Q: The target is the thiamine biosynthesis protein ThiS from Eubacteriales: MRVIVNGREEILAEGLPLRDFIHSKGLVPEAYVFMLNDRVLARDELDRIFLKENDRLEILRFVGGG

The starting nanobody, numbered sequentially like the target, is: QVQLQESGGGLVQAGGSLRLSCAASGITDGFKVMAWYRQTPGKQRERIAIILDGGGTYYVDSVKGRFTISRDDAKNTMYLQMNSLIPEDTAVYYCNLNLIGDRSTDSFWGRGTQVTVSS

Predicted complex (target, then binder):
Amino acid sequence: MRVIVNGREEILAEGLPLRDFIHSKGLVPEAYVFMLNDRVLARDELDRIFLKENDRLEILRFVGGG
Amino acid sequence: QVQLQESGGGLVQAGGSLRLSCAASGITDGFKVMAWYRQTPGKQRERIAIILDGGGTYYVDSVKGRFTISRDDAKNTMYLQMNSLIPEDTAVYYCNLNLIGDRSTDSFWGRGTQVTVSS
């Protein structure tokens, strides 16, 4: 399936869980804000979201001692 | 309750500068994600700049290098410095605040301020 991540197309496995995508990128979730289709996700939402065709995911890093 | 109020809009000549302010009141605990959006008639709102707790900033390509988002936590105020303005920047500018919690995110909007850039 096609997903736009930070403005760039990625081809991902169908129905990929968001938490698995984050893990596959080596990201520490607590260091980022995640936006899905212009909605800012709450922390517990990361565990409940499955990526879909044409989803737009933005991954924004906090700046600071981290 | 959270309230957001934009100010600093107006009429400016192309090439000019303008500074928008967004004063927030009633902010509760939570991690803050603040942004500026703009909207032209007949189009959807576009997020143009975002600033996170911790200081991370992000811009769309059309404003990168010309606009600077910032915040003053002591005043609970976010700013947008707009330089090298062009007529295509003409829009209503809205401030947006998201308070991230564990289970939900609360989202708030200002009423908007008009920016008009004349050629």

A: All structures and binding effects discussed here are computed, not measured.

Q: Round 1 is L52→R/G101→K. Binder L52, in CDR2, rests against target V33, L60 and F62, while G101, in CDR3, shares a backbone hydrogen bond with target R43. What happens?

A: The pair is predicted to bind worse, and the parent sequence stays. No reliable binding pose emerges. A charge in that hydrophobic patch may be costly, though either mutation could be responsible.

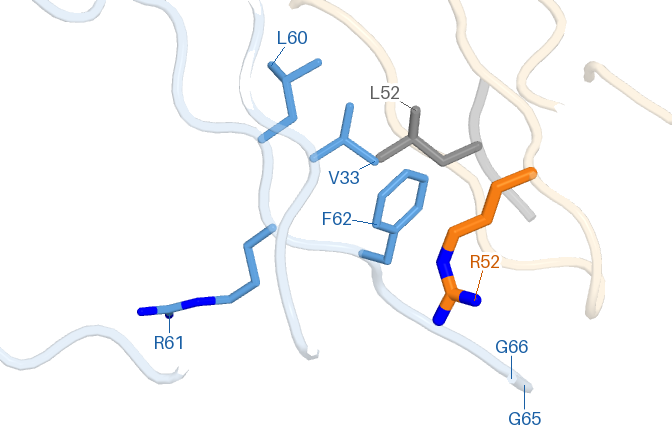
L52→R near target V33, L60 and F62, with the old side chain gray, the new one orange and target residues blue. The close-ups each come from a single predicted structure, whose polar contacts are dashed; the text counts only contacts that most of the models share.

Q: Round 2 is D102→E, in CDR3, where the backbone hydrogen-bonds to that of target R43 and D44. Does length matter?

A: The mutation is predicted to be neutral and is not kept. The bonds persist, presumably because they don't involve the side chain.

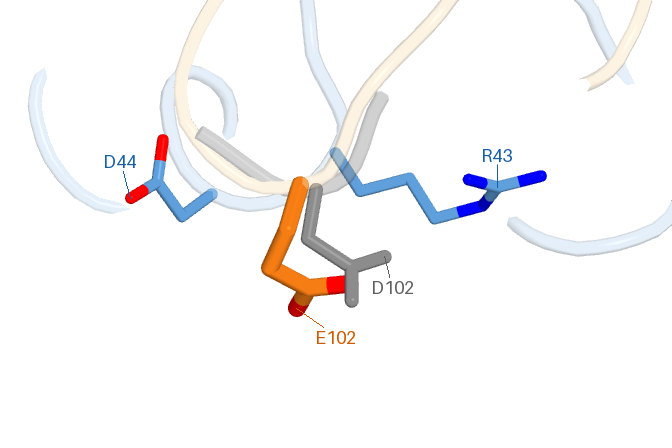
D102→E beside target R43 and D44.

Q: And round 3, V33→D/D102→Y? Binder V33, in CDR1, contacts target V33 and V40, and D102 makes those backbone bonds.

A: This is computed to be unfavorable and is dropped. The binder's placement becomes uncertain. Burying aspartate against valines is a plausible cause, but tyrosine may contribute.

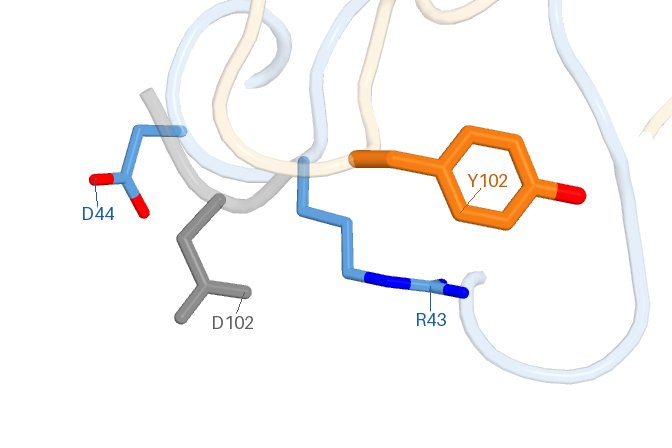
D102→Y, overlaid on the parent's pose, with target R43 and D44.

Q: Round 4 is G56→D, at a CDR2 glycine that grazes target R61 and V63. What follows?

A: Binding is predicted to be about the same, so glycine stays. Aspartate hydrogen-bonds to the backbone of target V63, perhaps only repaying the cost of shedding water.

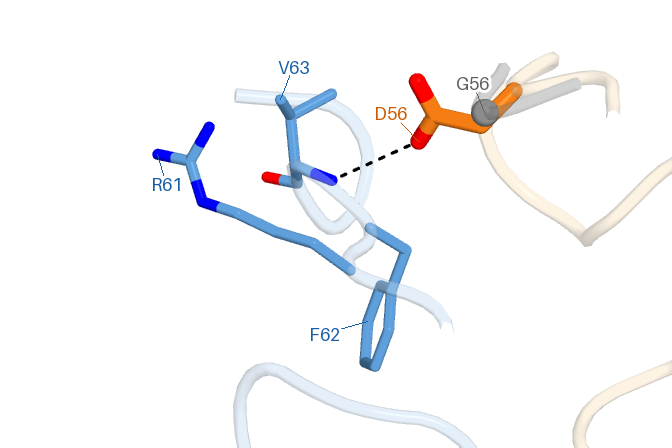
G56→D with target R61, F62 and V63.

Q: Round 5 is G55→I/Y58→M, in CDR2. G55 brushes target V63, while Y58 lies against target L60 and hydrogen-bonds to the R61 backbone. How does it fare?

A: It is predicted to be harmful and is discarded. There is no dependable pose. Methionine lacks tyrosine's ring and hydroxyl, and isoleucine may strain the loop.

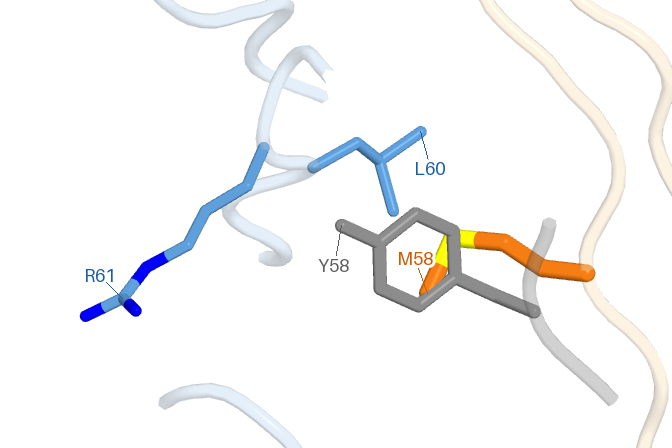
Y58→M beside target L60 and R61.

Q: What about round 6, L52→Y, at the leucine touching target V33, L60 and F62?

A: The variant is predicted to bind far worse, so leucine remains. The complex cannot be modelled confidently; the ring is probably too bulky for this patch.

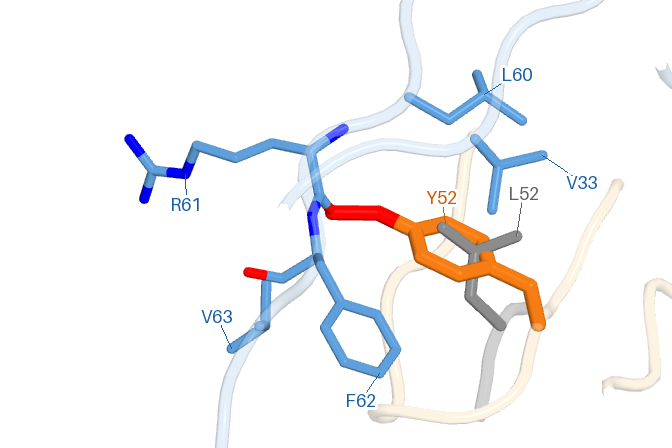
L52→Y among target V33, L60 and F62.

Q: Round 7 is I100→V/D102→T, in CDR3. I100 meets target V33 and V40, and D102 bonds to target R43 and D44. Any effect?

A: Together they are predicted to be harmless, but are not adopted. The smaller valine only skims target V40, L41 and A42, while threonine preserves the backbone bonds, which may suffice to hold the loop.

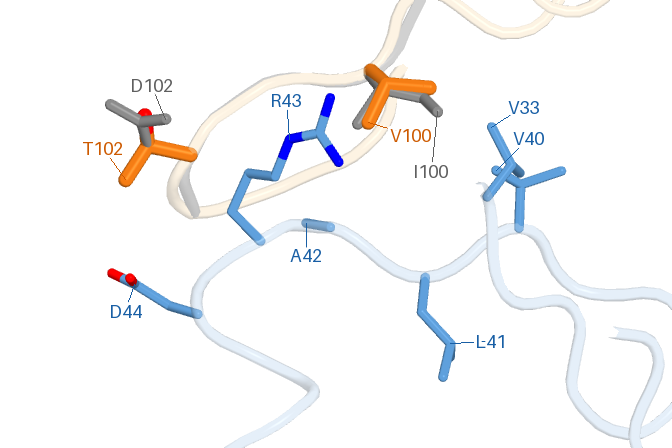
I100→V/D102→T with target V33 and V40 through D44.

Q: Round 8 is F31→I/D102→R. F31, in CDR1, leans on target F62, and D102 has its backbone bonds to target R43 and D44. What is the result?

A: The pair is predicted to bind far better and becomes the parent sequence. I31 still meets target F62, and R102 keeps the bonds while settling against target D44. Binder G56 gains a backbone bond to target G64. Swapping a negative charge for a positive one beside D44 may help, but neither mutation is tested alone.

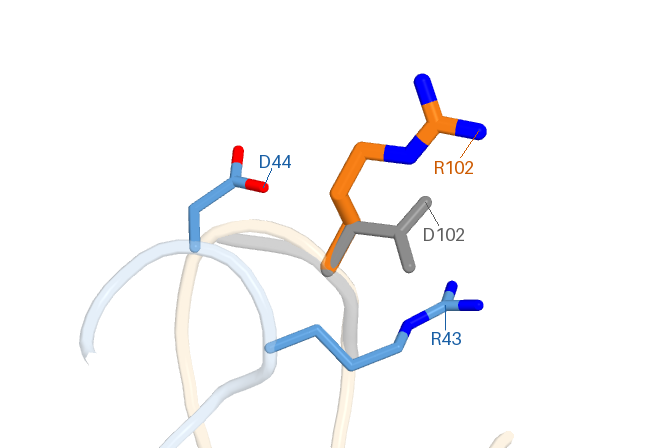
D102→R beside target R43 and D44.

Q: Round 9 is G55→I/G56→Y. G55 now lightly touches target F62 and G64, and G56 makes backbone bonds to both. How does it compare?

A: It is computed to be strongly unfavorable, and both glycines stay. I55 finds no stable partner, Y56 lies along target R61, F62 and V63, and binder D53 meets F62. However, binder T57 loses its backbone bonds to target G64 and G66, and Y58 loses target G65. The added bulk seems to displace the target's tail.

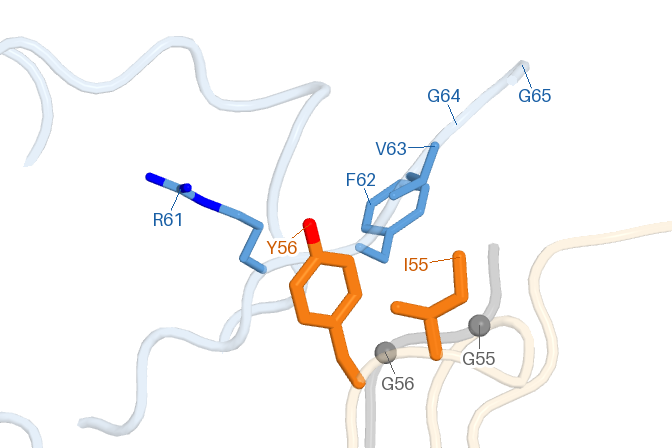
G55→I/G56→Y with target R61 through G65.

Q: In round 10, what does I100→L do at the contact with target V33 and V40?

A: It is predicted to be neutral, leaving the parent sequence unchanged. Leucine contacts target V40 and A42, while binder G56 loses its bond to target G64, possibly an even trade.

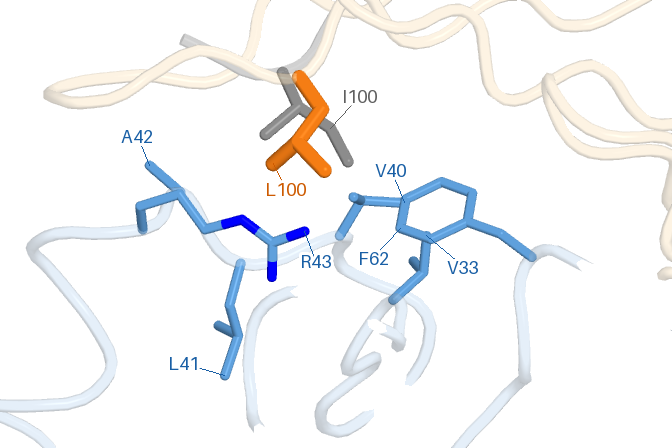
I100→L near target V33, V40 and A42.

Q: And round 11, D53→R, at a CDR2 residue in marginal contact with target F62?

A: That is predicted to be highly deleterious and is rejected. No trustworthy pose results, and the slight original contact doesn't explain so large an effect.

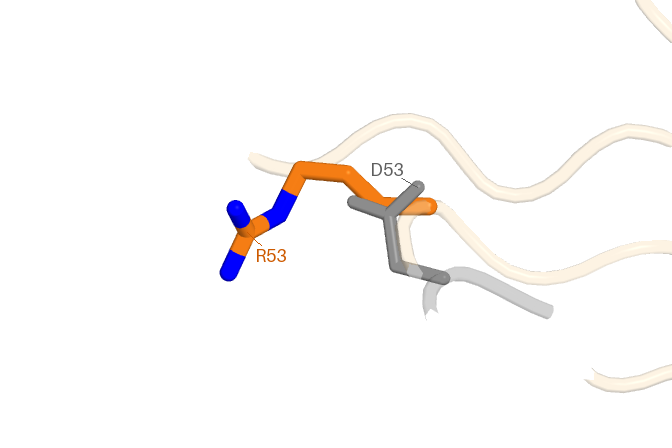
D53→R, with no target residue close enough to draw.

Q: Round 12 is T57→V, in CDR2, where the backbone bonds to target G64 and G66. What changes?

A: Predicted binding is essentially unchanged, and threonine is retained. Valine just grazes target G65, binder G56 loses its bond to target G64, and Y58 loses target G66. These tail contacts may therefore be worth little, so their loss alone probably doesn't explain round 9.

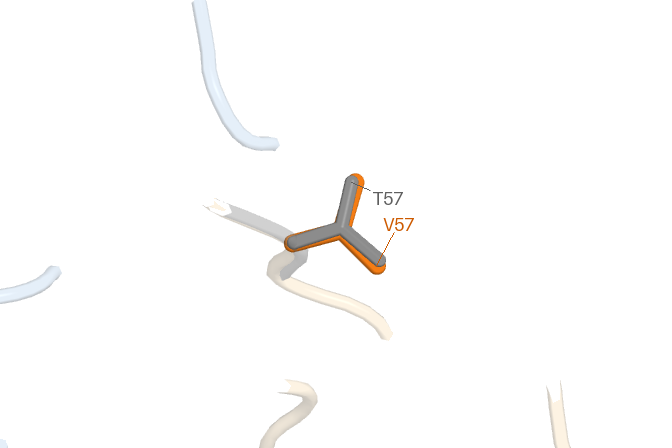
T57→V, with no target residue within drawing range.

Q: Round 13 is R102→Y/R103→P, in CDR3. R102 bonds to target R43 and D44 and rests on D44; R103 brushes target A42, D44 and R48. What is predicted?

A: The pair is computed to be very unfavorable and is set aside. Y102 touches target D44 without the backbone bonds, and P103 skims target A42 and D44. Binder I50 gains target M35, but G101 loses its bond to target R43, and G56 and Y58 lose tail contacts. Proline may distort the loop, and removing two positive charges could also matter.

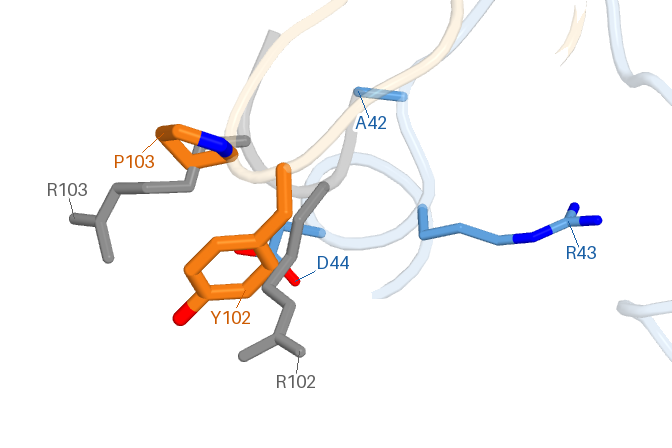
R102→Y/R103→P with target A42, R43 and D44.

Q: Round 14 is D53→E/G56→A. D53 grazes target F62, and G56 has backbone bonds to target F62 and G64. How does it go?

A: The combination is predicted to be beneficial and becomes the parent sequence. E53 remains peripheral, while A56 nestles against target F62 and V63. Binder V33 loses target V40, and T57 loses its bonds to target G64 and G66. Alanine's hydrophobic contact may outweigh these losses, though glutamate's share is unknown.

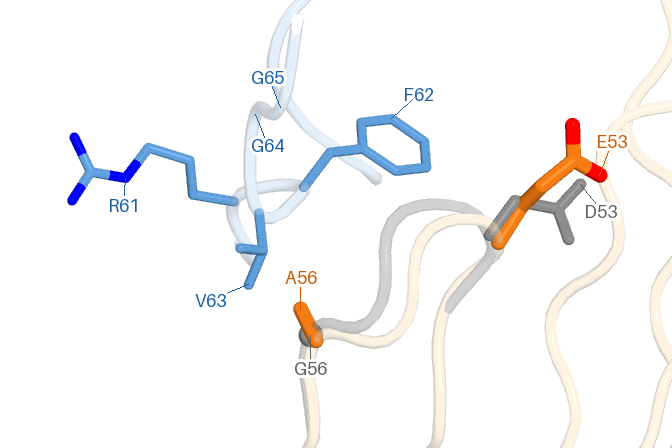
D53→E/G56→A with target R61 through G65.

Q: Round 15 repeats I100→L on this parent, where isoleucine still contacts target V33 and V40. What happens here?

A: It is predicted to be helpful and is carried forward. Leucine again meets target V40 and A42, now with no loss elsewhere, which may explain the difference from round 10.

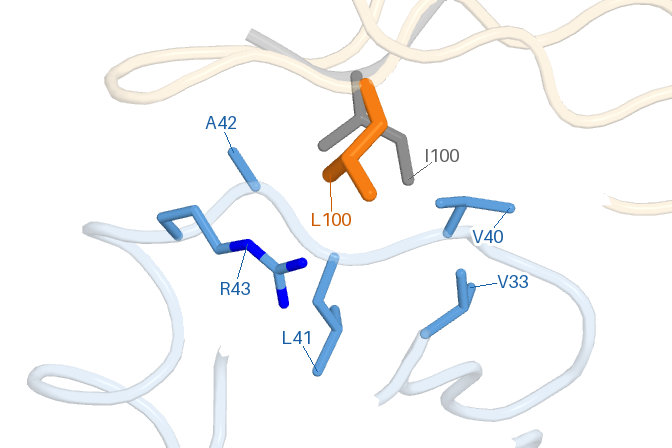
I100→L beside target V33, V40 and A42.

Q: Round 16 is T105→W. This CDR3 threonine sits against target V40 and hydrogen-bonds to the V40 and A42 backbone. What does tryptophan do?

A: It is predicted to bind much worse, so threonine stays. The pose is unresolved, but tryptophan probably cannot fit or replace the small hydroxyl's bonds.

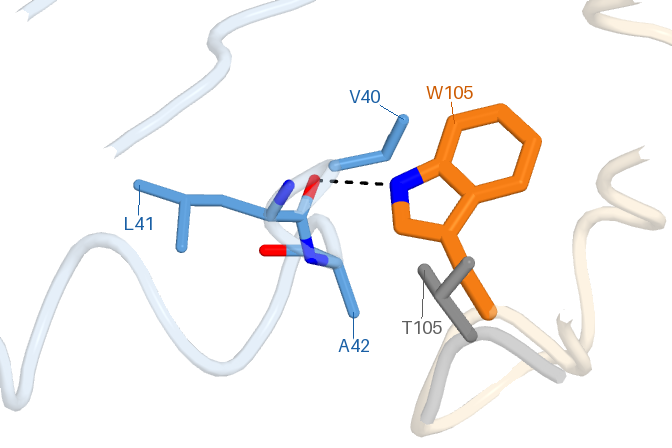
T105→W with target V40, L41 and A42.

Q: Round 17 is L52→V/R102→N. L52 touches target V33, L60 and F62, and R102 has backbone bonds to target R43 and D44. What is the outcome?

A: The pair is predicted to be very harmful and is not kept. V52 holds target L60 and F62 but misses V33, while N102 retains the bonds. Binder A56 loses target F62, and L100 shifts from target A42 to R43. Looser hydrophobic packing, the lost charge or both may be responsible.

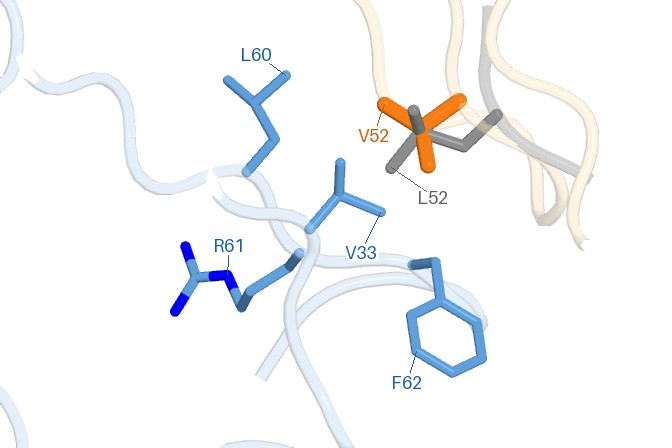
L52→V among target V33, L60 and F62.

Q: Which design is best overall?

A: It carries F31→I/D53→E/G56→A/I100→L/D102→R, has a confidently modelled interface and is predicted to bind far better than the start: QVQLQESGGGLVQAGGSLRLSCAASGITDGIKVMAWYRQTPGKQRERIAIILEGGATYYVDSVKGRFTISRDDAKNTMYLQMNSLIPEDTAVYYCNLNLLGRRSTDSFWGRGTQVTVSS

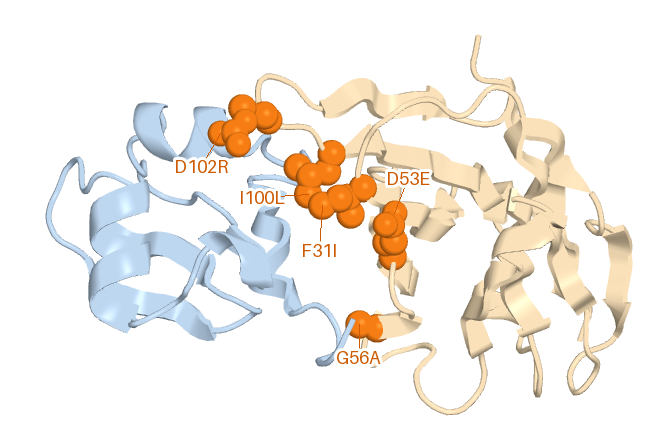
The final complex, with the target pale blue, the binder pale orange and mutated side chains as orange spheres.

Q: What does this target want from a binder?

A: The predictions favor moderately sized hydrophobic side chains against target V33, V40, L60 and F62: binder I31, V33, I50, L52 and L100, with a small alanine at 56. Binder Y58 and T105 supply hydroxyls suited to the target's backbone. Two binder positions go untested: N98 contacts target V40, and framework R47 forms salt bridges with target D38 and E58. Binder G101 and R102 pair with the backbone of target R43 and D44, where a positive side chain at 102 may help.

The predictions disfavor large rings at 52 and 105, and arginine at 53. Less certainly, since the evidence comes from paired mutations, they argue against charge at 33 or 52, a shorter side chain at 52, bulk at 55 and proline at 103.